# Side-chain replacements in a minibinder against a Bdellovibrionales plasmid stabilization protein

The starting design was a 77-residue minibinder that lay with two helices against its target, a plasmid stabilization protein from Bdellovibrionales (possibly one domain of it).

Target sequence: MEAFGVQESDQFKFQMEEAILWLYSHNLEQSQEFADKKYLELQHEVNSLKNHLQRNPRMGQADDVSGIRRFPLYGGRFLATWLIIDAQKSVVLLEFIDSKYPKQMREFQMTVDPDDDGE

Starting binder sequence: SELLEKAKKAYEEVKKVENALFNILENLMLMVADLPEDDPERYRYSEAFKEVMKIYYEYVDILVILADLIEELEAEQ

This is the structural model for those sequences.
């Protein structure tokens, strides 16, 4: 199976910068070293996702209407989304959403078929 | 061939496990979201999330291996 190219949209890049600023604003009171450690942990998780998307772009779960896929990161604090462009063998990372994902997912699960196991 | 059909069935079964692991990750995330920021239970669920994530990625890797095997077997048939 050939690998997909993984690209970041401008929106994803912007939201990643916002997430990094959030991490520093919440961790600098402990120490600069602690804040740097948390930043490196986030970067590692994002890089791991990007590496896995190259050969498994259909990981995570797709929205039934849009086809946009989602995957939670960093203990669920952030959500990455992407779109697959099969004709170009590419994955485009679309958004990197903070803290609101867990609440939105609860509301989504309550109104969607609870037996959705991907059959 | 029998081997090809067994490989396809294994792929489907592993995909179901991957989906179940994804659902566990989302549920753990939602449980953390219900807790106050300073609740010590957040640490417990966050650690469980990290461990399930490792297992999830192992299943993702197995799906790649099975997909490659299926391609090879189809080329032989």
């Amino acid at each position: 199976m050939e690998a997909f190219g993984v690209q970041e949209s401008d929106q994803f890049k912007f939201q990643m910068e916002e997430a990094i600023l959030w991490l520093y604003s919440h961790n600098l009171e402990q120490s600069q070293e602690f804040a740097d450690k948390k930043y490196l942990e986030l970067q590692h998780e994002v890089n791991s996702l990007k590496n896995h998307l190259q050969r498994n772009p259909r990981m995570g779960q797709a929205d039934d209407v849009s086809g946009i896929r989602r995957f939670p990161l960093y203990g669920g604090r952030f959500l990455a989304t992407w779109l697959i462009i099969d004709a170009q063998k590419s994955v485009v990372l679309l958004e990197f959403i903070d803290s609101k994902y867990p609440k939105q997912m609860r509301e989504f699960q309550m109104t969607v078929d609870p037996d959705d196991d991907g059959e | 061939s029998e081997l090809l059909e067994k490989a396809k069935k294994a792929y489907e079964e592993v995909k179901k496990v991957e989906n179940a692991l994804f659902n566990i990750l989302e549920n753990l995330m939602l449980m953390v979201a219900d807790l106050p920021e300073d609740d010590p239970e957040r640490y417990r669920y966050s650690e469980a999330f990290k461990e399930v994530m490792k297992i999830y990625y192992e299943y993702v890797d197995i799906l790649v291996i099975l997909a490659d095997l299926i391609e090879e077997l189809e080329a032989e048939q």

Binder F22, L25, M29, F49, M53, Y56 and Y57 formed a largely hydrophobic face over the target's R70–P72 strand segment and neighbouring loops. Further along helix 2, binder V60, D61, V64 and D68 met target H52, R55 and N56.

All structures and binding effects here were computed, with each outcome judged from a modelled interface rather than measured. Each candidate carried one replacement and was compared with the reference, the best design up to that point.

## 1. E26N

E26N, in helix 1, was predicted to bind worse. The glutamate had formed a salt bridge with target R70, whereas the shorter, neutral asparagine rested against target Q109. Binder F22 also lost contact with R70. Losing the charge pair was the likely cost.

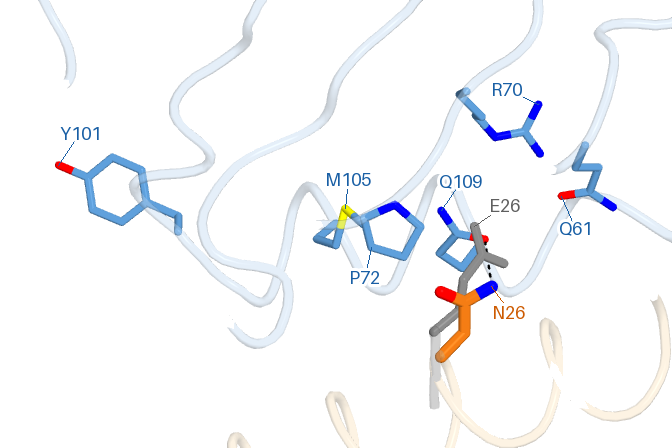
E26N near target R70 and Q109, with the old side chain in gray, the new one in orange and target residues in blue. These views use one predicted model apiece and draw its polar contacts as dashes; a bond that most other predictions lack is treated as absent in the text.

## 2. V14A

V14A was predicted to leave binding about the same. Neither side chain at this helix 1 position made steady contact with the target, which probably explained the tolerance. The starting design remained the reference.

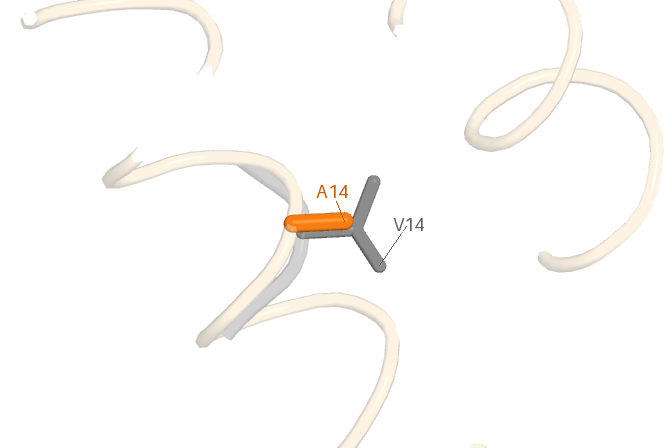
The V14A site, with no target residue close enough to be drawn.

## 3. N27S

N27S, in helix 1, was expected to give a weaker binder. Neither asparagine nor serine touched the target consistently, although binder M29 lost its contact with target P72. Any effect was presumably indirect.

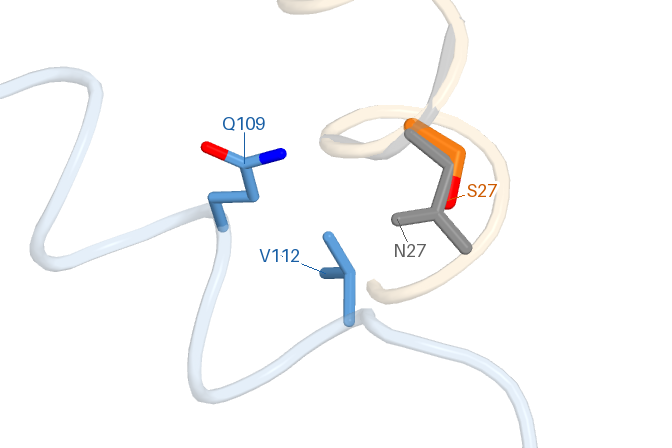
N27S with target Q109 and V112.

## 4. L63T

L63T, in helix 2, was predicted to be harmful. Leucine had only grazed target N56, and threonine formed a hydrogen bond with it. However, binder D68 lost its salt bridge to target R55, and binder E71 its hydrogen bond to the target M1 backbone. Threonine, which suits helices less well than leucine, may have unsettled this end of the helix.

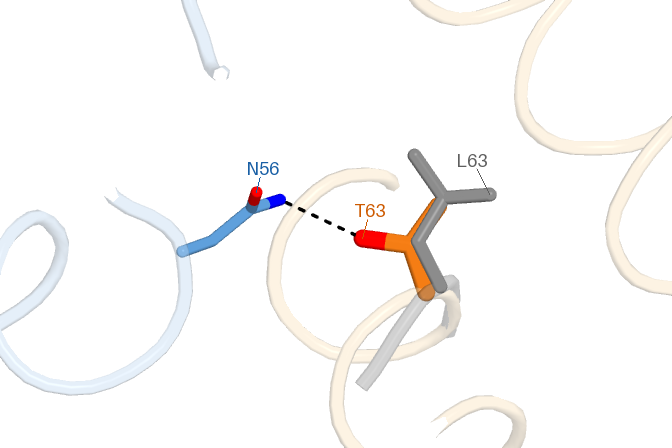
L63T beside target N56.

## 5. E18I

With E18I, in helix 1, the binder was predicted to bind far worse. The glutamate had only brushed target N56, M59 and G60, yet with isoleucine no reliable bound arrangement emerged. Those light contacts did not explain so large an effect.

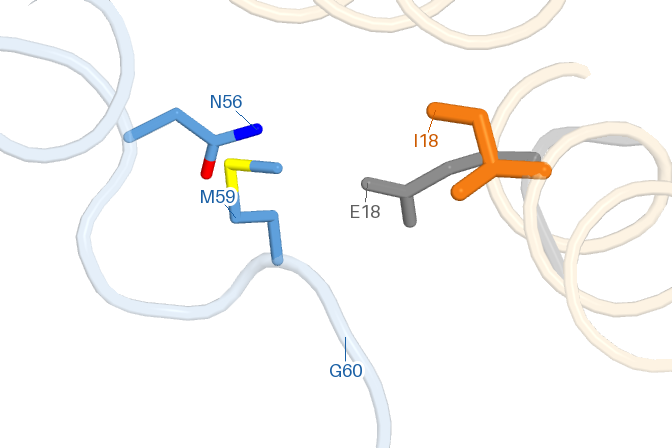
E18I with target N56, M59 and G60.

## 6. F22L

F22L was predicted to be harmless, with no clear gain. In helix 1, phenylalanine had covered target G60, Q61, R70, F71 and P72, and leucine kept G60, Q61 and F71. Binder M29 and V60 gained contacts with target L79 and M59, respectively, perhaps compensating. The replacement was not kept.

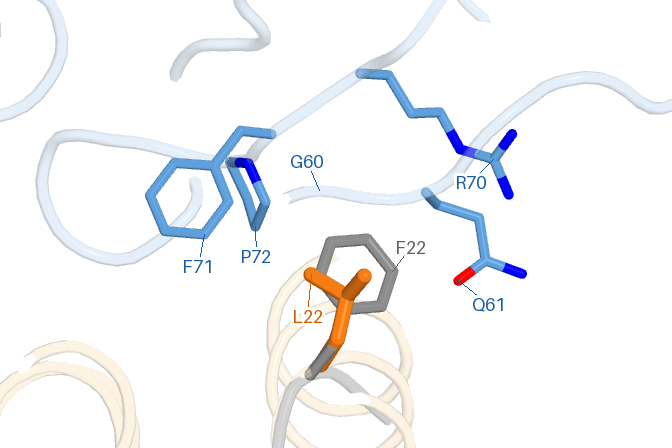
F22L with target G60, Q61, R70, F71 and P72.

## 7. L25W

L25W, in helix 1, was expected to produce a much weaker binder. Leucine had rested on target F71, but tryptophan lay against P72 instead. Although binder V60 gained contact with target M59, the large indole probably fitted poorly in the space leucine had filled.

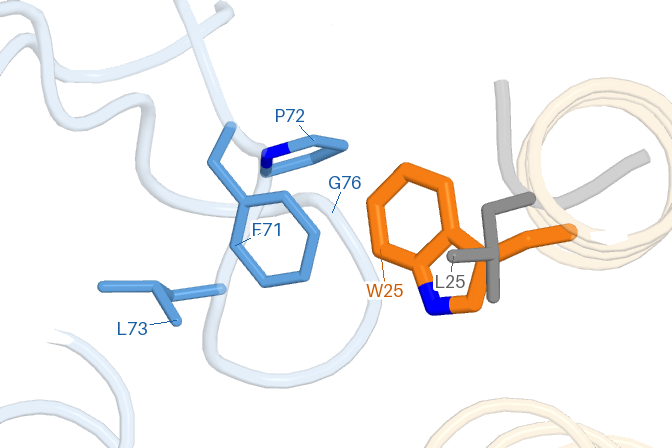
L25W with target F71, P72, L73 and G76.

## 8. L30F

L30F, in helix 1, was predicted to bind better and became the reference. Leucine had touched target P102 and R106, whereas phenylalanine had no steady target partner. The contacts offered no explanation for the gain.

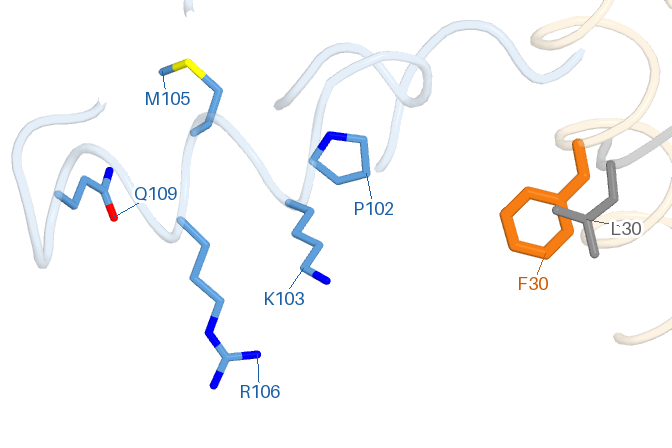
L30F near target P102, M105 and R106.

## 9. L25F

L25F was predicted to be harmful. Phenylalanine kept the leucine's contact with target F71 and added P72, while binder M53 reached target E45 and binder Y57 reached S48. Together with the tryptophan result, this suggested that a rigid ring crowded the site despite the added contacts.

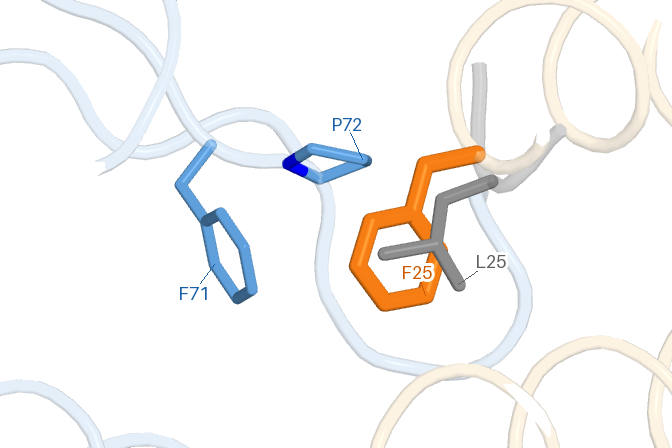
L25F against target F71 and P72.

## 10. F49M

For F49M, in helix 2, the prediction was far worse binding. The ring had lain across target P72, L73, G75 and G76. Methionine kept all but L73, which binder M53 also lost. Glycines leave the backbone exposed, and a flat ring probably covered that surface better than a flexible chain.

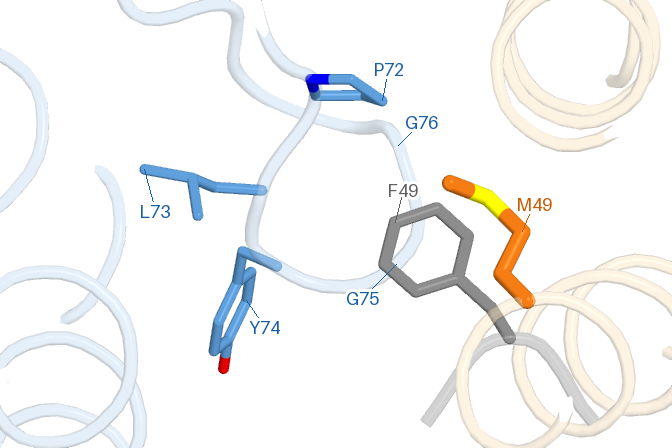
F49M over target P72, L73, G75 and G76.

## 11. V60Y

V60Y, in helix 2, made little difference to predicted binding. Tyrosine retained the valine's contacts with target H52 and N56, reached M59 and formed hydrogen bonds with N56, including its backbone. Binder D61 gained a salt bridge to target R55, while binder V64 lost contact with it. The site evidently had room for a ring, but valine was retained.

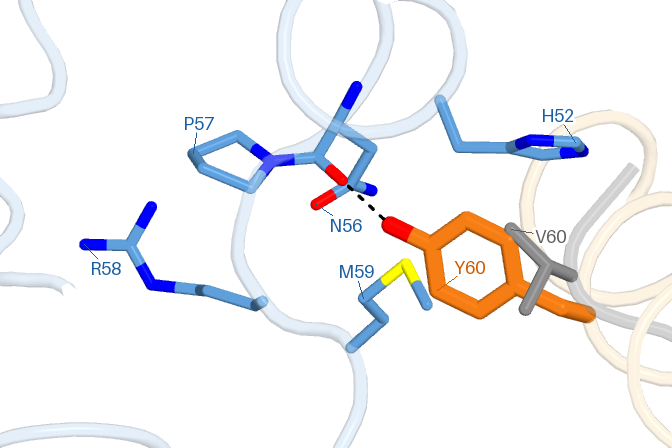
V60Y with target H52, N56 and M59.

## 12. M53Q

M53Q, in helix 2, was expected to be a stronger binder and joined L30F in the reference. Methionine had leaned on target F71 and L73, whereas glutamine formed a hydrogen bond with target E45. Binder E37 also gained contact with target K100. An amide of similar length apparently suited this border between hydrophobic and acidic surface.

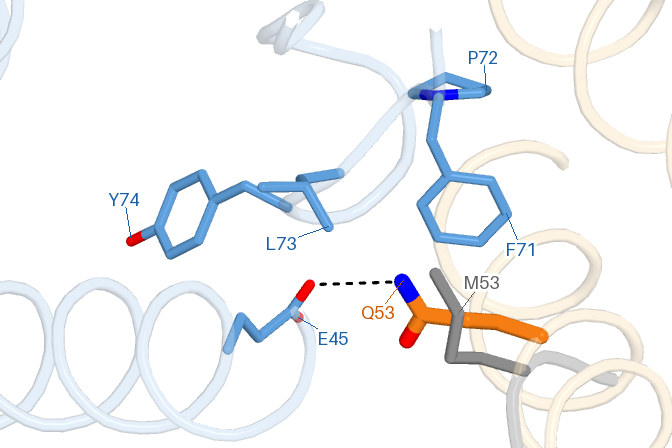
M53Q with target E45, F71 and L73.

## 13. V60K

V60K was predicted to be very harmful. Lysine touched target N56 and M59 but gave up the valine's contact with H52. Binder K15, F22 and E37 also lost contacts with target R58, P72 and K100, respectively. Since tyrosine had been tolerated, a positive charge near target R55 and R58 was a likelier problem than size.

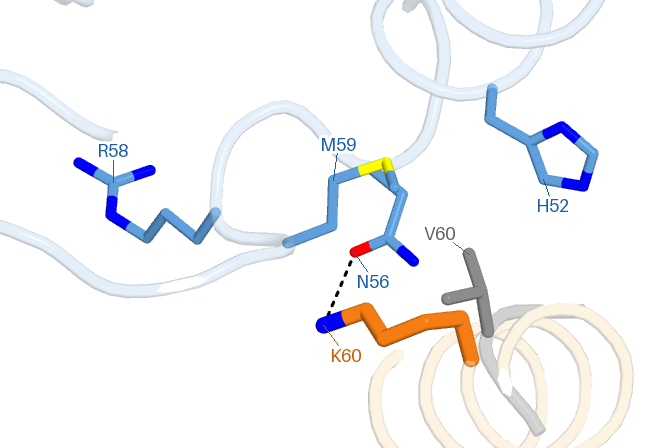
V60K with target H52, N56, R58 and M59.

## 14. K15H

K15H, in helix 1, was predicted to bind about as well as the reference and was not adopted. Lysine had donated a hydrogen bond to the target R58 backbone while sitting near the like-charged R69. Histidine had no steady contact, so the lost bond and the relieved repulsion may have cancelled out.

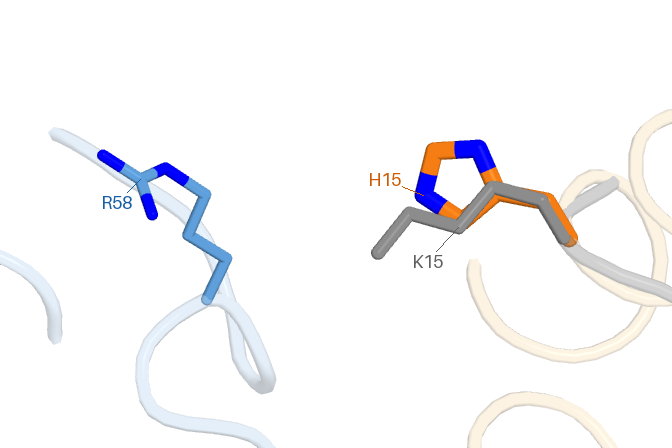
K15H near target R58.

## 15. F22A

F22A was predicted to be harmless, though no improvement. Of the ring's broad footprint, alanine kept only target G60, while binder E26 settled against target R70. As with leucine, the result suggested that this phenylalanine contributed less than its contacts implied, although it stayed in the reference.

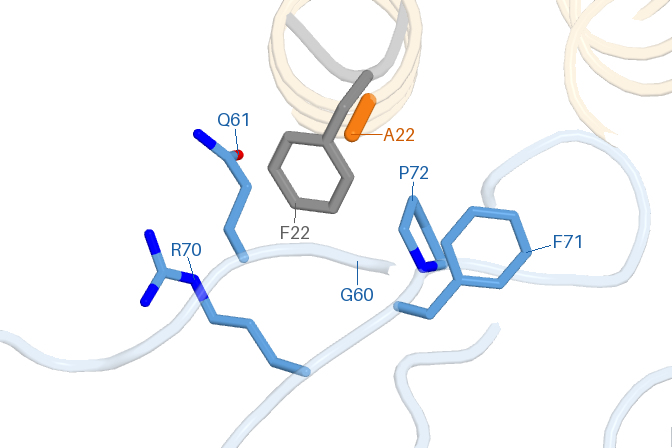
F22A with target G60, Q61, R70, F71 and P72.

## 16. R42E

R42E, in helix 2, was predicted to bind better and was carried forward. Arginine had sat near the positively charged target R77 and K100, whereas glutamate formed a salt bridge with K100. The binder V32 backbone gained a hydrogen bond to K100, and binder E37 shifted from K100 to target W22. Turning repulsion into attraction probably outweighed the losses, which included a hydrogen bond from binder S46 to the target G75 backbone.

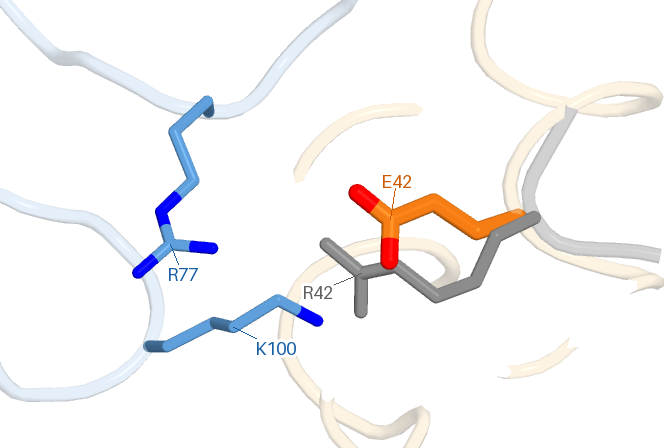
R42E with target R77 and K100.

## 17. V64A

V64A, in helix 2, left predicted binding essentially unchanged and was not kept. Valine had touched target R55 and N56, but alanine only skimmed N56, and binder D68 lost its salt bridge to R55. These peripheral contacts appeared dispensable, so losing the same bridge was unlikely to explain L63T by itself.

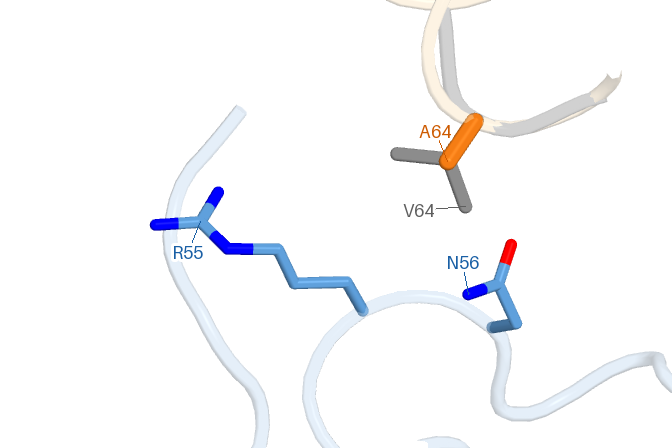
V64A beside target R55 and N56.

## 18. M29P

M29P was expected to yield a far weaker binder. Methionine had reached from helix 1 to target P72, G76, L79 and S99, whereas proline touched only G76. The backbones of binder V32 and L35 lost their hydrogen bonds to target K100, and binder A33 lost contact with S99. Proline cannot donate a helical hydrogen bond, so it probably distorted the helix as well as removing packing.

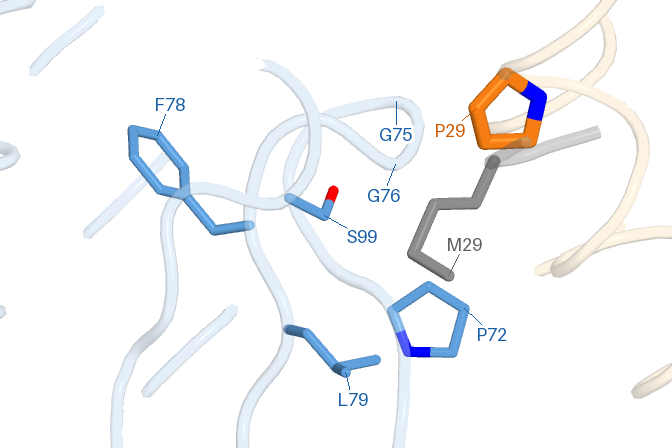
M29P with target P72, G76, L79 and S99.

## 19. L25K

L25K was predicted to be harmless but brought no clear advantage, so leucine stayed. Lysine preserved the contact with target F71 and added a hydrogen bond to the P72 backbone, while binder Q53 gained contact with F71. Its slender, flexible chain could apparently fit where aromatic rings had not.

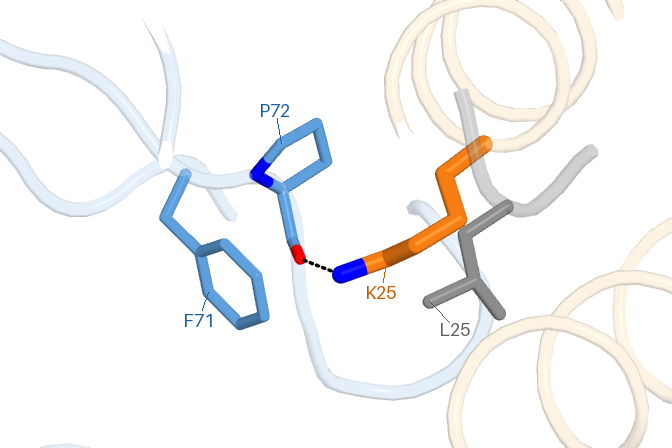
L25K with target F71 and P72.

## Final design

The best design combined L30F, M53Q and R42E. It was predicted to bind far better than the starting design, and its interface was modelled with confidence.

Final binder sequence: SELLEKAKKAYEEVKKVENALFNILENLMFMVADLPEDDPEEYRYSEAFKEVQKIYYEYVDILVILADLIEELEAEQ

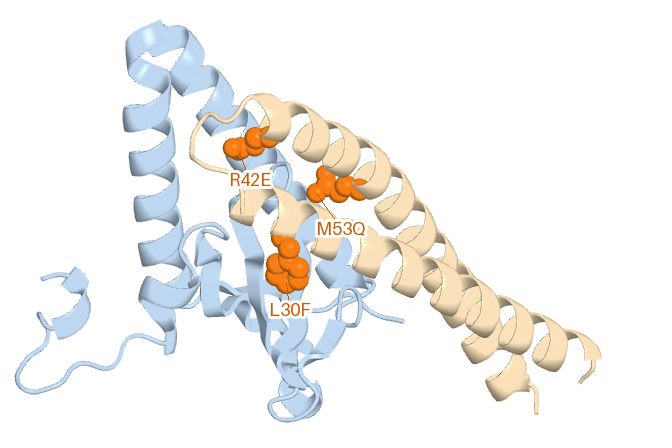
The final complex, with the target in pale blue, the binder in pale orange and the side chains that differ from the start as orange spheres.

## What the target wants from a binder

The predictions favored a hydrophobic centre over target F71–G76, with an aromatic ring at binder position 49, methionine rather than proline at 29, and a non-aromatic chain such as leucine or lysine at 25. Binder Y56 and Y57 also lay against target F71 but were not tested.

Around that centre, they favored matched polar partners: glutamate at binder position 26 for target R70, glutamate at 42 for target K100, and glutamine at 53 for target E45. They also preferred F30 and the original E18, N27 and L63 in the binder, for reasons the contacts left unclear. Binder positions 14, 15, 22 and 64 tolerated the smaller side chains tried, and 60 accepted valine or tyrosine.

The main features to avoid, according to the predictions, were bulky rings at binder position 25, proline at 29, loss of the ring at 49, isoleucine at 18, and positive charge at 42 or 60, where the target was already basic.